A tyrosine sits in the middle of this binding site, on a helix that offers hydrophobic side chains and a glutamate, beside a proline-rich stretch of chain. The target is a response regulator receiver domain-containing protein from Rhodospirillales, and the starting design was a 90-residue minibinder. The structures and outcomes here all came from computer prediction, and none was measured in a lab.

Target sequence: MTPDPSAPRIVVVDDDFLIQAYLTEIVGGLGCRVVDAAATAAEAVAAVERHRPDVVLMDVRLGGPPDGIAAAQEIKARAPEVAVIFITGSTEPETAARMAAVEPLAVLAKPILPEQLARILCREAPAQPRRVPPM

Starting binder: QEEEESEAVARRYRRLLRRVMRRVMRRVLELARKHGAGGKEALSAEIERLMRRLRHFLKTQFGFFFNSPDMDEFLEELRQDLEEEAEELQ

Structure prediction before any mutation:
Amino acid sequence: MTPDPSAPRIVVVDDDFLIQAYLTEIVGGLGCRVVDAAATAAEAVAAVERHRPDVVLMDVRLGGPPDGIAAAQEIKARAPEVAVIFITGSTEPETAARMAAVEPLAVLAKPILPEQLARILCREAPAQPRRVPPM
Amino acid sequence: QEEEESEAVARRYRRLLRRVMRRVMRRVLELARKHGAGGKEALSAEIERLMRRLRHFLKTQFGFFFNSPDMDEFLEELRQDLEEEAEELQ
């Protein structure tokens, strides 16, 4: 499937290269564009500043502090228009509260299925009426 | 109908996983060349590590669609494809 220039632009954040590749292939198969990938919180913030994506797929764990929730907090402070989708392996109450405070578009439990992302990302394609046209 | 739908889903996931592992292997080869580490034994060891990680991922996520014999056959075919591709890019 050839990426549409108006397709949602995605940054994928996970410290596991296999998971990065997996998410990239799912997202690409849905017609979205992965514009960058990052493995750390600092890389994620930098990628968002550089690309200004529509969506960040953010793994909560990034192999060390700061974690993905902290990265998402910084992203929302700097680029509030960027939607965050969290990807998590477990949901302890304290972690859930931290994620909720970011006001993410969605929180997905691992393992991630293509159908889960399709429901979120396809629904979002027509949902930017109050924003500049898609990139 | 249910068996036909189930088989079609499995075929889609196998195609997806082939694309995933090709992307991973190309990245491994790129990093090996960039850092001067790319001997045949090192690449074979990395492929083995990636296949172990993929097997674990599939057991936890897709065990319903990948019975042990079918999954083993698929994974061995994939491993051979990756090793062949790695040799061609050497």
């Amino acid at each position: 499937m050839t990426p549409d220039p108006s397709a949602p632009r995605i940054v994928v954040v996970d410290d596991d290269f296999l998971i990065q590749a997996y998410l990239t292939e799912i997202v690409g198969g849905l017609g979205c564009r992965v514009v960058d990938a990052a493995a750390t919180a600092a890389e994620a913030v930098a990628a968002v500043e550089r690309h200004r994506p529509d969506v960040v797929l953010m793994d909560v764990r990034l192999g060390g502090p700061p974690d993905g929730i902290a990265a998402a907090q910084e992203i929302k402070a700097r680029a509030p228009e960027v939607a965050v989708i969290f990807i998590t392996g477990s949901t302890e109450p304290e972690t859930a509260a931290r994620m909720a405070a970011v006001e993410p578009l969605a929180v997905l439990a691992k393992p991630i299925l293509p159908e889960q992302l399709a429901r979120i990302l396809c629904r979002e394609a027509p949902a930017q009426p109050r924003r500049v046209p898609p990139m | 109908q249910e068996e036909e739908e189930s088989e079609a889903v499995a075929r889609r996931y196998r195609r997806l996983l082939r694309r995933v592992m090709r992307r991973v292997m190309r990245r491994v080869l790129e990093l090996a060349r960039k850092h001067g580490a790319g001997g045949k034994e090192a690449l074979s060891a990395e492929i083995e590590r990636l296949m172990r990680r993929l097997r674990h991922f599939l057991k936890t996520q897709f065990g319903f669609f990948f019975n042990s014999p079918d999954m083993d056959e698929f994974l061995e075919e994939l491993r051979q494809d990756l090793e062949e591709e790695a040799e061609e890019l050497q």

In the starting model, the binder's first helix lay along the target's Phe17 to Ile26, with binder Arg19 and Arg23 forming salt bridges to target Glu25. Near one end, binder Tyr13 hydrogen-bonded to target Glu115. The second helix brought Arg53 to the target's Asp16, Phe57 and Phe62 to its central Tyr22, and Gln61 to its Pro111 loop. Each variant was built on the running best, and its mutations were kept only if it came out ahead.

The first variant, V9R/R27H/Q61Y, improved predicted affinity over the starting design. Binder Gln61 had touched target Pro111 and hydrogen-bonded to the backbone of Ile112. Tyrosine gave up that bond but spread across the target's Ile19, Tyr22 and Pro111, a plausible gain because a broad ring can cover more nonpolar surface. Binder His27 took over the arginine's contact with target Phe17, while the new Arg9 just grazed target Glu115. No mutation could be credited alone, and all three were carried forward.

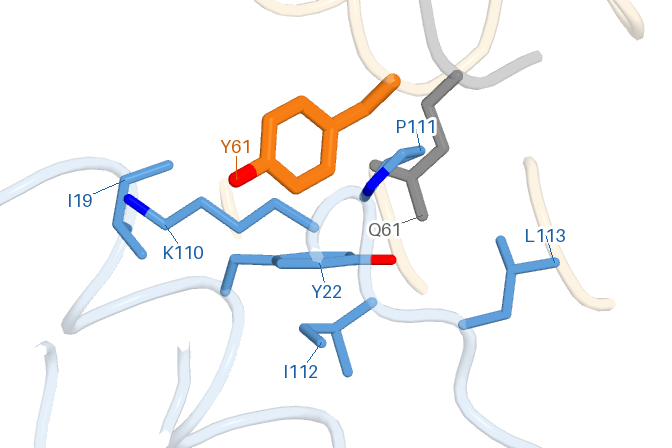
Q61Y beside target Ile19, Tyr22 and Pro111, with the old side chain in gray, the new one in orange and target residues in blue. In every panel, a dashed line is a polar contact in that particular model; the discussion ignores those that don't recur across predictions.

The binder bearing M21A/L29I was predicted to stick better than the running best. Binder Met21 had rested on target Leu18, and alanine withdrew from it, while position 29 stayed out of contact. Binder Phe62 regained a contact with target Leu113 that the previous variant had lost. The helices may have settled differently, but the contacts offered no clear explanation. This variant became the running best.

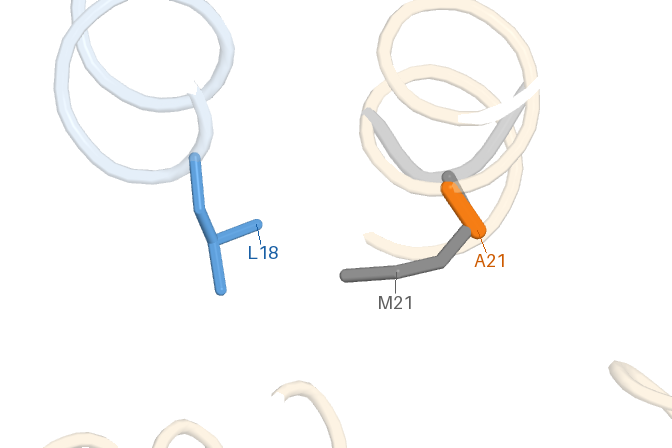
M21A beside target Leu18.

Swapped into the running best, V24A/H27N/L54K severely impaired modelled binding. Binder Val24 had touched the target's Phe17 and Leu18, but alanine reached only Leu18. Asn27 lost the histidine's contact with target Phe17, and Lys54 lost the leucine's contact with target Leu18. Smaller or more polar side chains probably left this hydrophobic patch poorly covered.

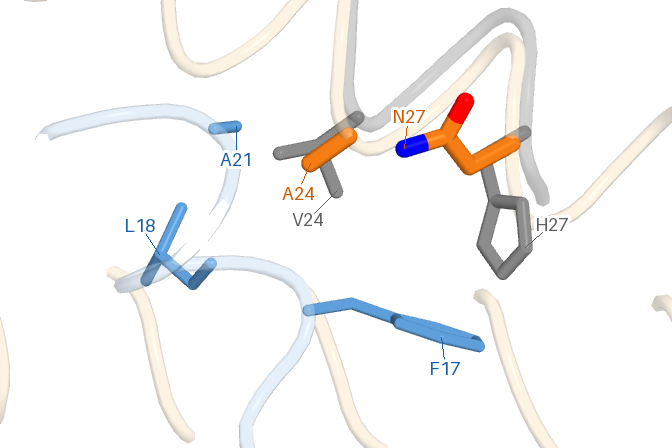
V24A and H27N near target Phe17, Leu18 and Ala21.

With E30R/A37E, predicted affinity held about level. Neither binder position, one in the first helix and one in the connecting loop, engaged the target before or after, which probably explains why the charge changes mattered little.

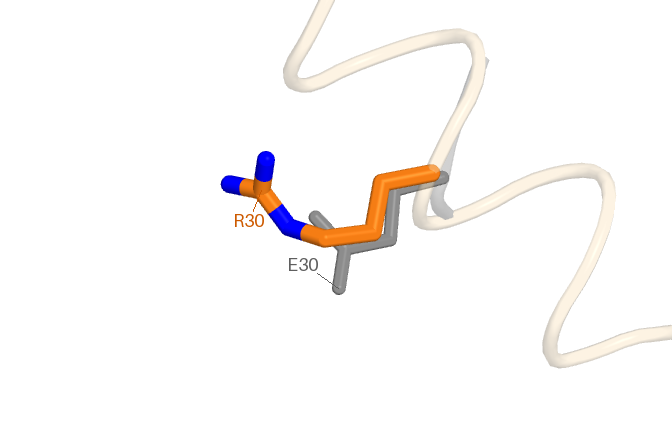
E30R, with no target residue close enough to be drawn.

The R53D/Y61L binder was expected to stick far worse than the running best. Binder Arg53 had formed a salt bridge with target Asp16, and aspartate replaced it with a like charge, which should be unwelcome there. Binder Leu61 kept the target's Tyr22 and Pro111 and picked up Leu113, but lost Ile19 and Ile112, which the tyrosine had been reaching. Either change could have contributed.

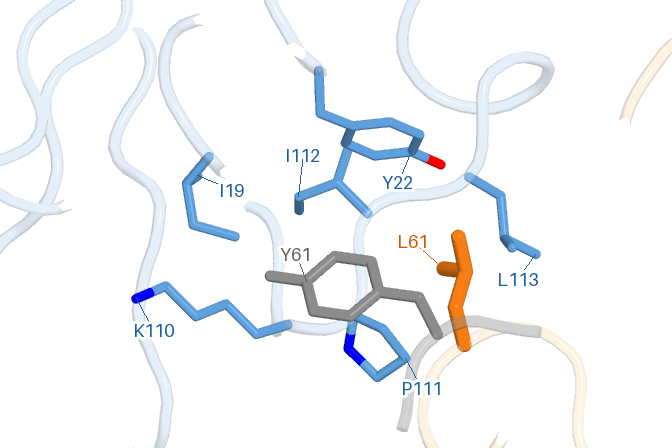
Y61L among target Ile19, Tyr22, Pro111, Ile112 and Leu113.

Introducing R19Y/R23L/H27R sharply weakened predicted binding. The binder's new Tyr19 and Leu23 both still touched target Glu25, but neither could pair with its negative charge as the arginines had. Binder Arg27 preserved the contact with target Phe17, making the lost salt bridges the likelier cause.

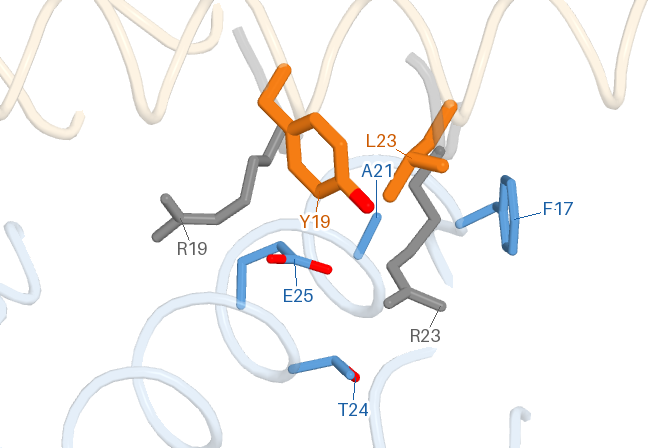
R23L and R19Y near target Ala21, Thr24 and Glu25.

For H27R/T60V, computed affinity was roughly unchanged. Binder Arg27 lay against target Phe17 as histidine had, and Val60 only brushed target Pro111, like the threonine before it. Both histidine and arginine have flat groups that can rest on an aromatic ring. The result also pointed away from H27R as the cause of the previous drop.

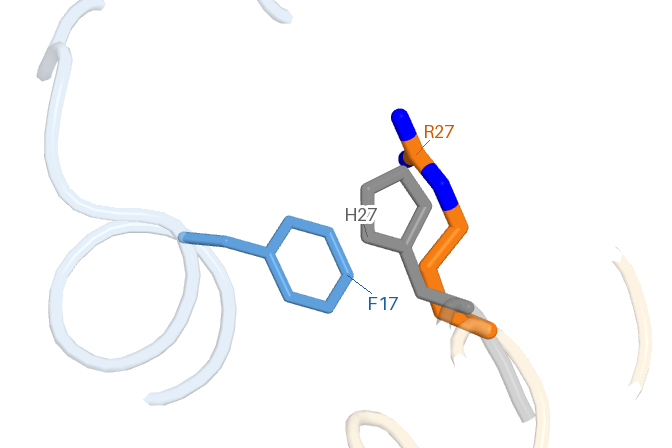
H27R beside target Phe17.

The variant carrying Y13F/F62W was predicted to bind less well than the running best. Without its hydroxyl, binder residue 13 lost the hydrogen bond to target Glu115 and moved from Pro114 and Glu115 to Tyr22. Binder Phe62 had nestled against the target's Tyr22 and Leu113, whereas tryptophan made no lasting contact, perhaps because its larger ring did not fit.

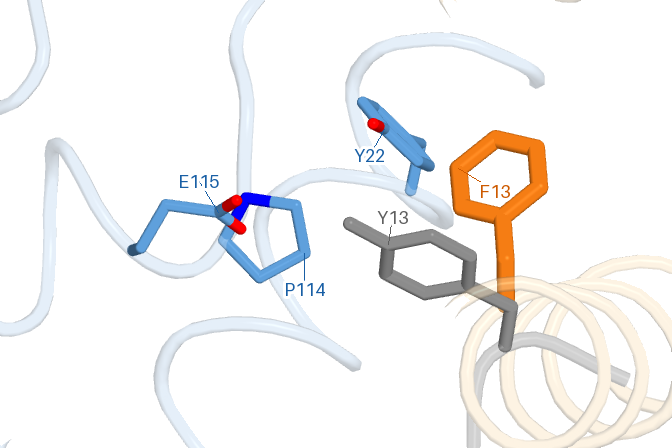
Y13F near target Tyr22, Pro114 and Glu115.

Making the Y13N/H27M change greatly reduced modelled binding. Binder Asn13 lost the tyrosine's bond to target Glu115 and scarcely reached Pro114, while Met27 did not keep the histidine's hold on target Phe17. Removing a ring from each end of the binder's contact stripe may have loosened the first helix.

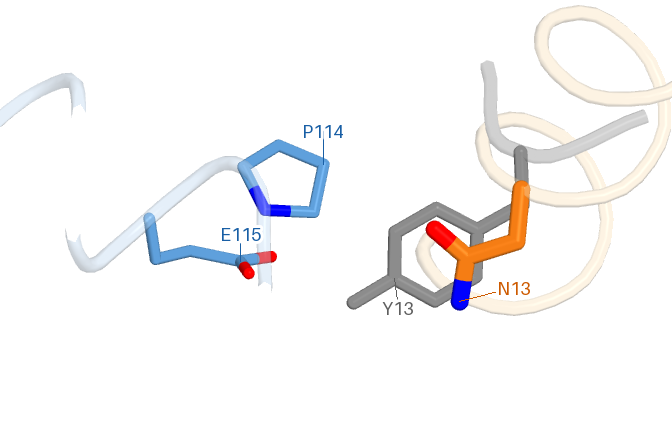
Y13N near target Pro114 and Glu115.

Predicted affinity for Y13F/F57E stayed close to that of the running best. Binder Phe13 again moved to target Tyr22. Binder Phe57 had covered the target's Leu18, Ile19 and Tyr22, yet glutamate merely skimmed Leu18, and binder residues 61 and 62 also left that tyrosine. A new salt bridge from binder Arg9 to target Glu115 may have compensated, though the contacts did not fully explain such tolerance. The Tyr13 hydroxyl seemed dispensable here, which cast suspicion on F62W in the earlier pairing.

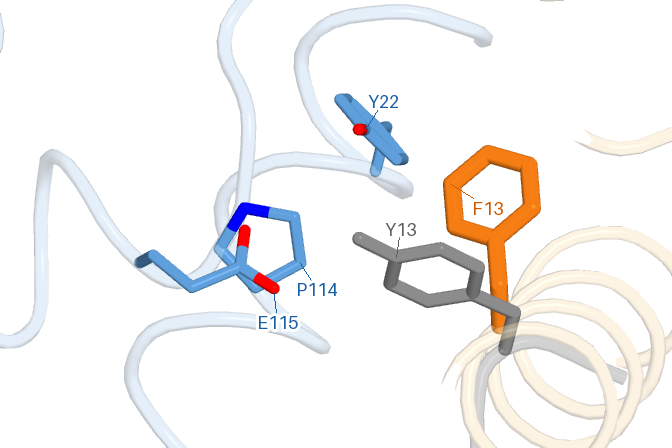
Y13F with target Tyr22, Pro114 and Glu115.

With V20L/R23S/F57W, the binder was expected to hold the target much more weakly. Binder Leu20 kept the target's Ala21 and Tyr22 but traded Glu25 for Leu18. Ser23 could not reproduce the arginine's salt bridge to target Glu25, and binder Arg19 lost some of its contact there too. Trp57 touched the same target residues as phenylalanine, so disruption around Glu25 was the most visible suspect.

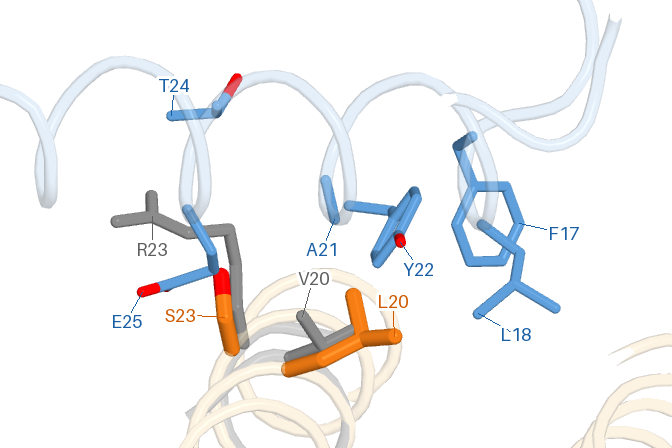
V20L and R23S near target Leu18, Ala21, Tyr22 and Glu25.

Placed in the running best, F57Y/F62Y cut predicted binding steeply. Binder Tyr62 made new hydrogen bonds to target Tyr22 and the backbone of Ile112. However, Tyr57 kept only target Ile19, losing Leu18 and Tyr22, and binder Tyr61 came away from the target's Ile19 and Tyr22. Accommodating the hydroxyls may have disturbed the ring cluster by more than the new bonds repaid.

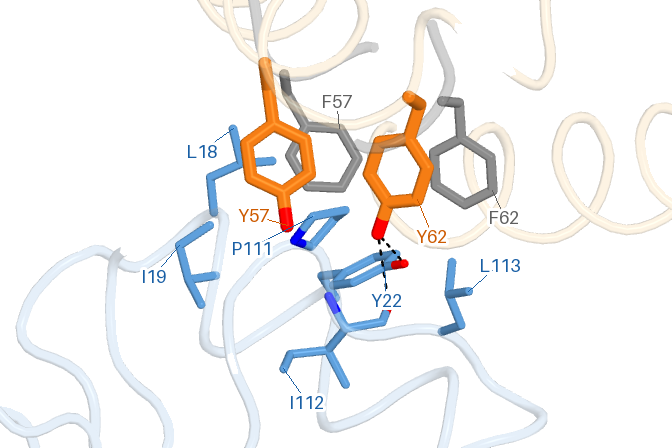
F57Y and F62Y among target Leu18, Ile19, Tyr22, Pro111, Ile112 and Leu113.

F57Y/Y61M/F62L left computed affinity far below the running best. Binder Tyr57 again reached only target Ile19. Met61, like leucine earlier, gained target Leu113 but lost Ile19 and Ile112, and Leu62 dropped the phenylalanine's contacts with target Tyr22 and Leu113. Hydrophobic character alone did not seem to substitute for the shape of the rings at 61 and 62.

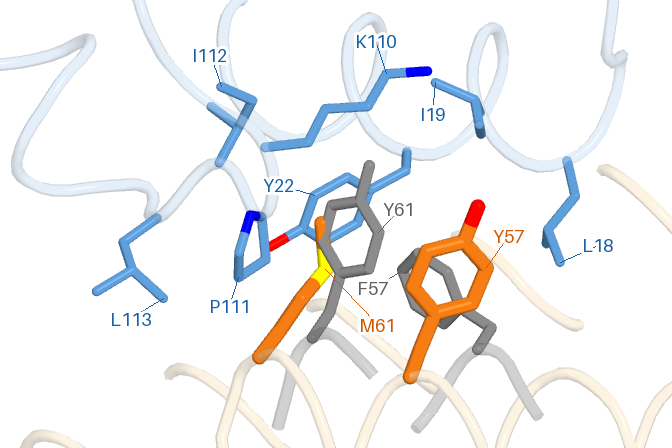
Y61M and F57Y near target Leu18, Ile19, Tyr22 and Pro111.

The binder bearing S6A/F64E was predicted to stick about as well as the running best. Binder position 6 remained away from the target. Glu64 gave up the phenylalanine's contact with target Leu113, but binder Phe65 stepped in, which may have offset the loss.

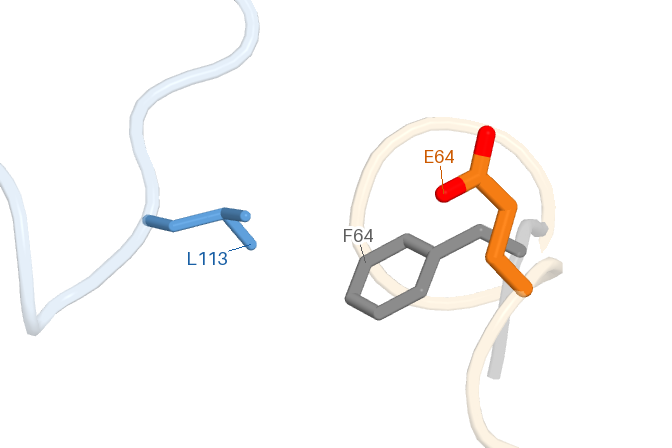
F64E beside target Leu113.

Swapping in R53F/L54K caused a large fall in modelled binding. Binder Phe53 lost both the arginine's salt bridge to target Asp16 and its contact with Leu18. Lys54 only skirted that leucine, where Leu54 had sat against it. The positive charge, moved one position along, did not recover the bridge, and the hydrophobic cover probably suffered as well.

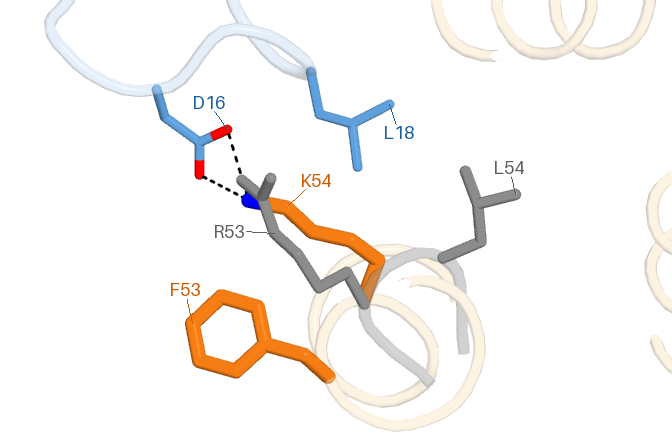
R53F and L54K near target Asp16 and Leu18, with the old binder laid onto the new pose.

For L16K/R23L/T60V, predicted affinity dropped drastically, and the model could not place the binder reliably. Binder Leu16 had lain against the target's Tyr22, Glu25 and Ile26, a largely nonpolar spot that would probably resist a lysine. R23L also removed a charged partner for target Glu25. T60V, at the rim near target Pro111, had been tolerated before, so the other mutations were likelier causes.

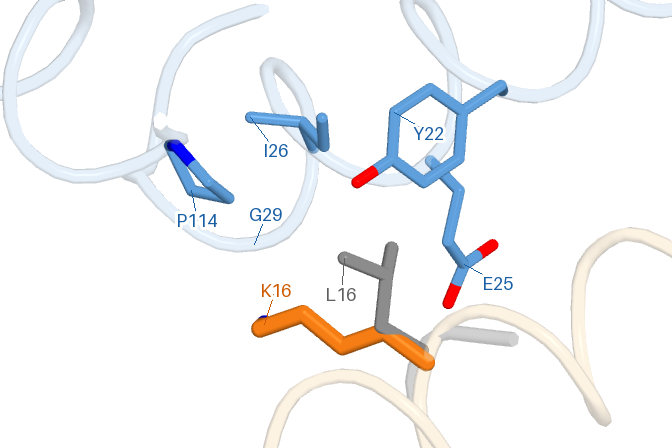
L16K near target Tyr22, Glu25, Ile26 and Pro114.

The R23Q/V24A/F64L variant was expected to bind far worse than the running best. Binder Gln23 still touched target Ala21 but offered Glu25 a neutral hydrogen bond in place of a salt bridge. Ala24 again covered only part of the valine's patch, this time target Phe17, and Leu64 let go of target Leu113. Since F64E had been tolerated, positions 23 and 24 looked the more probable sources of the loss.

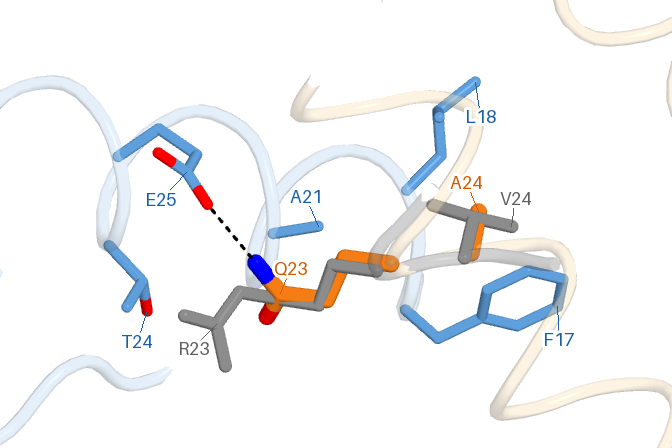
R23Q and V24A near target Phe17, Leu18, Ala21 and Glu25.

Applied to the running best, R19I/F64Y heavily impaired predicted binding. Binder Ile19 stayed against target Glu25 without the arginine's salt bridge, binder Leu16 slipped off target Ile26, and Tyr64 lost target Leu113. A new bridge from binder Arg9 to target Glu115 did not rescue the design. The earlier tolerance at position 64 pointed toward R19I, though tyrosine could have brought problems of its own.

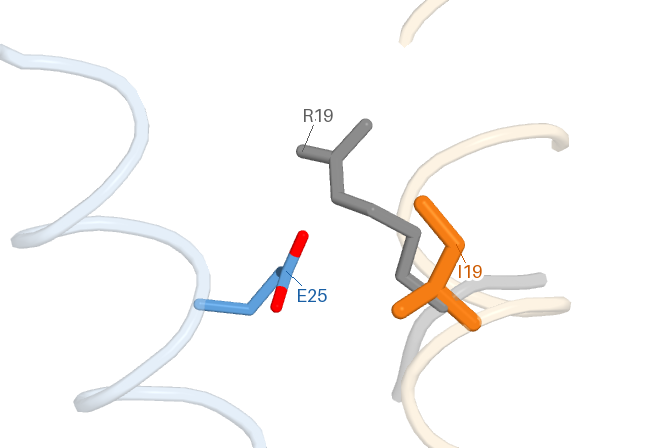
R19I beside target Glu25.

With R23E/R53L/F57A, computed affinity fell far short of the running best, and no dependable bound arrangement emerged. In the old geometry, binder Glu23 would face the like charge of target Glu25, Leu53 could not pair with target Asp16, and Ala57 would uncover the target's Leu18, Ile19 and Tyr22. Those explanations rested on chemistry, as the new contacts were unknown.

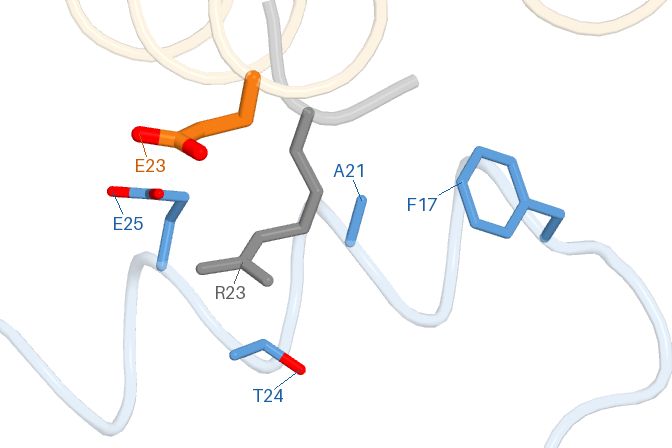
R23E near target Ala21, Thr24 and Glu25.

The best design overall was the second variant, carrying V9R/M21A/R27H/L29I/Q61Y relative to the start. It was predicted to bind far better than the starting design, with a confidently modelled interface.

Final binder: QEEEESEARARRYRRLLRRVARRVMRHVIELARKHGAGGKEALSAEIERLMRRLRHFLKTYFGFFFNSPDMDEFLEELRQDLEEEAEELQ

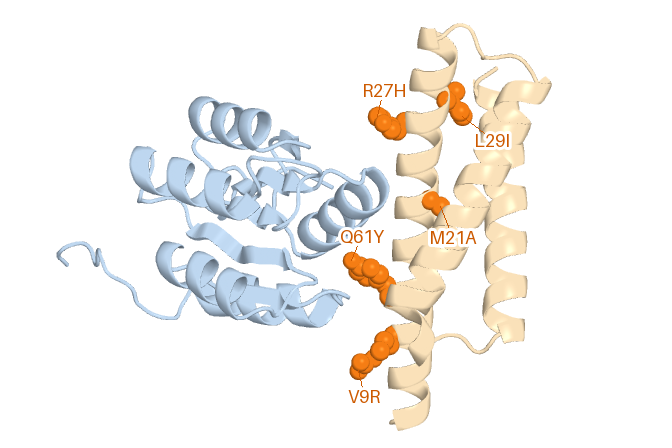
The final complex, with the target in pale blue, the binder in pale orange and side chains that differ from the start as orange spheres.

For this target, the predictions favored a hydrophobic center bordered by positive charge, although mutations always came in groups and each position's role remains an inference. Binder Arg19 and Arg23 paired with target Glu25, and Arg53 with target Asp16. Every variant that replaced one of these arginines fared far worse.

In the center, the favored designs kept binder Leu16 and Val20 against target Tyr22 and its neighbors, Val24 over target Phe17 and Leu18, and Leu54 on that same leucine. Tyr61 and Phe62 suited the surface between target Tyr22 and the Pro111 loop. Binder position 13 appeared to want an aromatic ring, and position 27 accepted histidine or arginine against target Phe17. Phe57 and Phe64 were less clear-cut, since each gave way to glutamate in a variant that held level, while other replacements appeared only in poor variants.

The predictions argued against neutral or acidic replacements for the arginines facing the target's carboxylates, lysine at binder positions 16 or 54, shrinking Val24, and exchanging the rings at 61 and 62 for aliphatic chains. They also warned against trusting an added hydrogen bond when the hydrophobic fit around it came apart.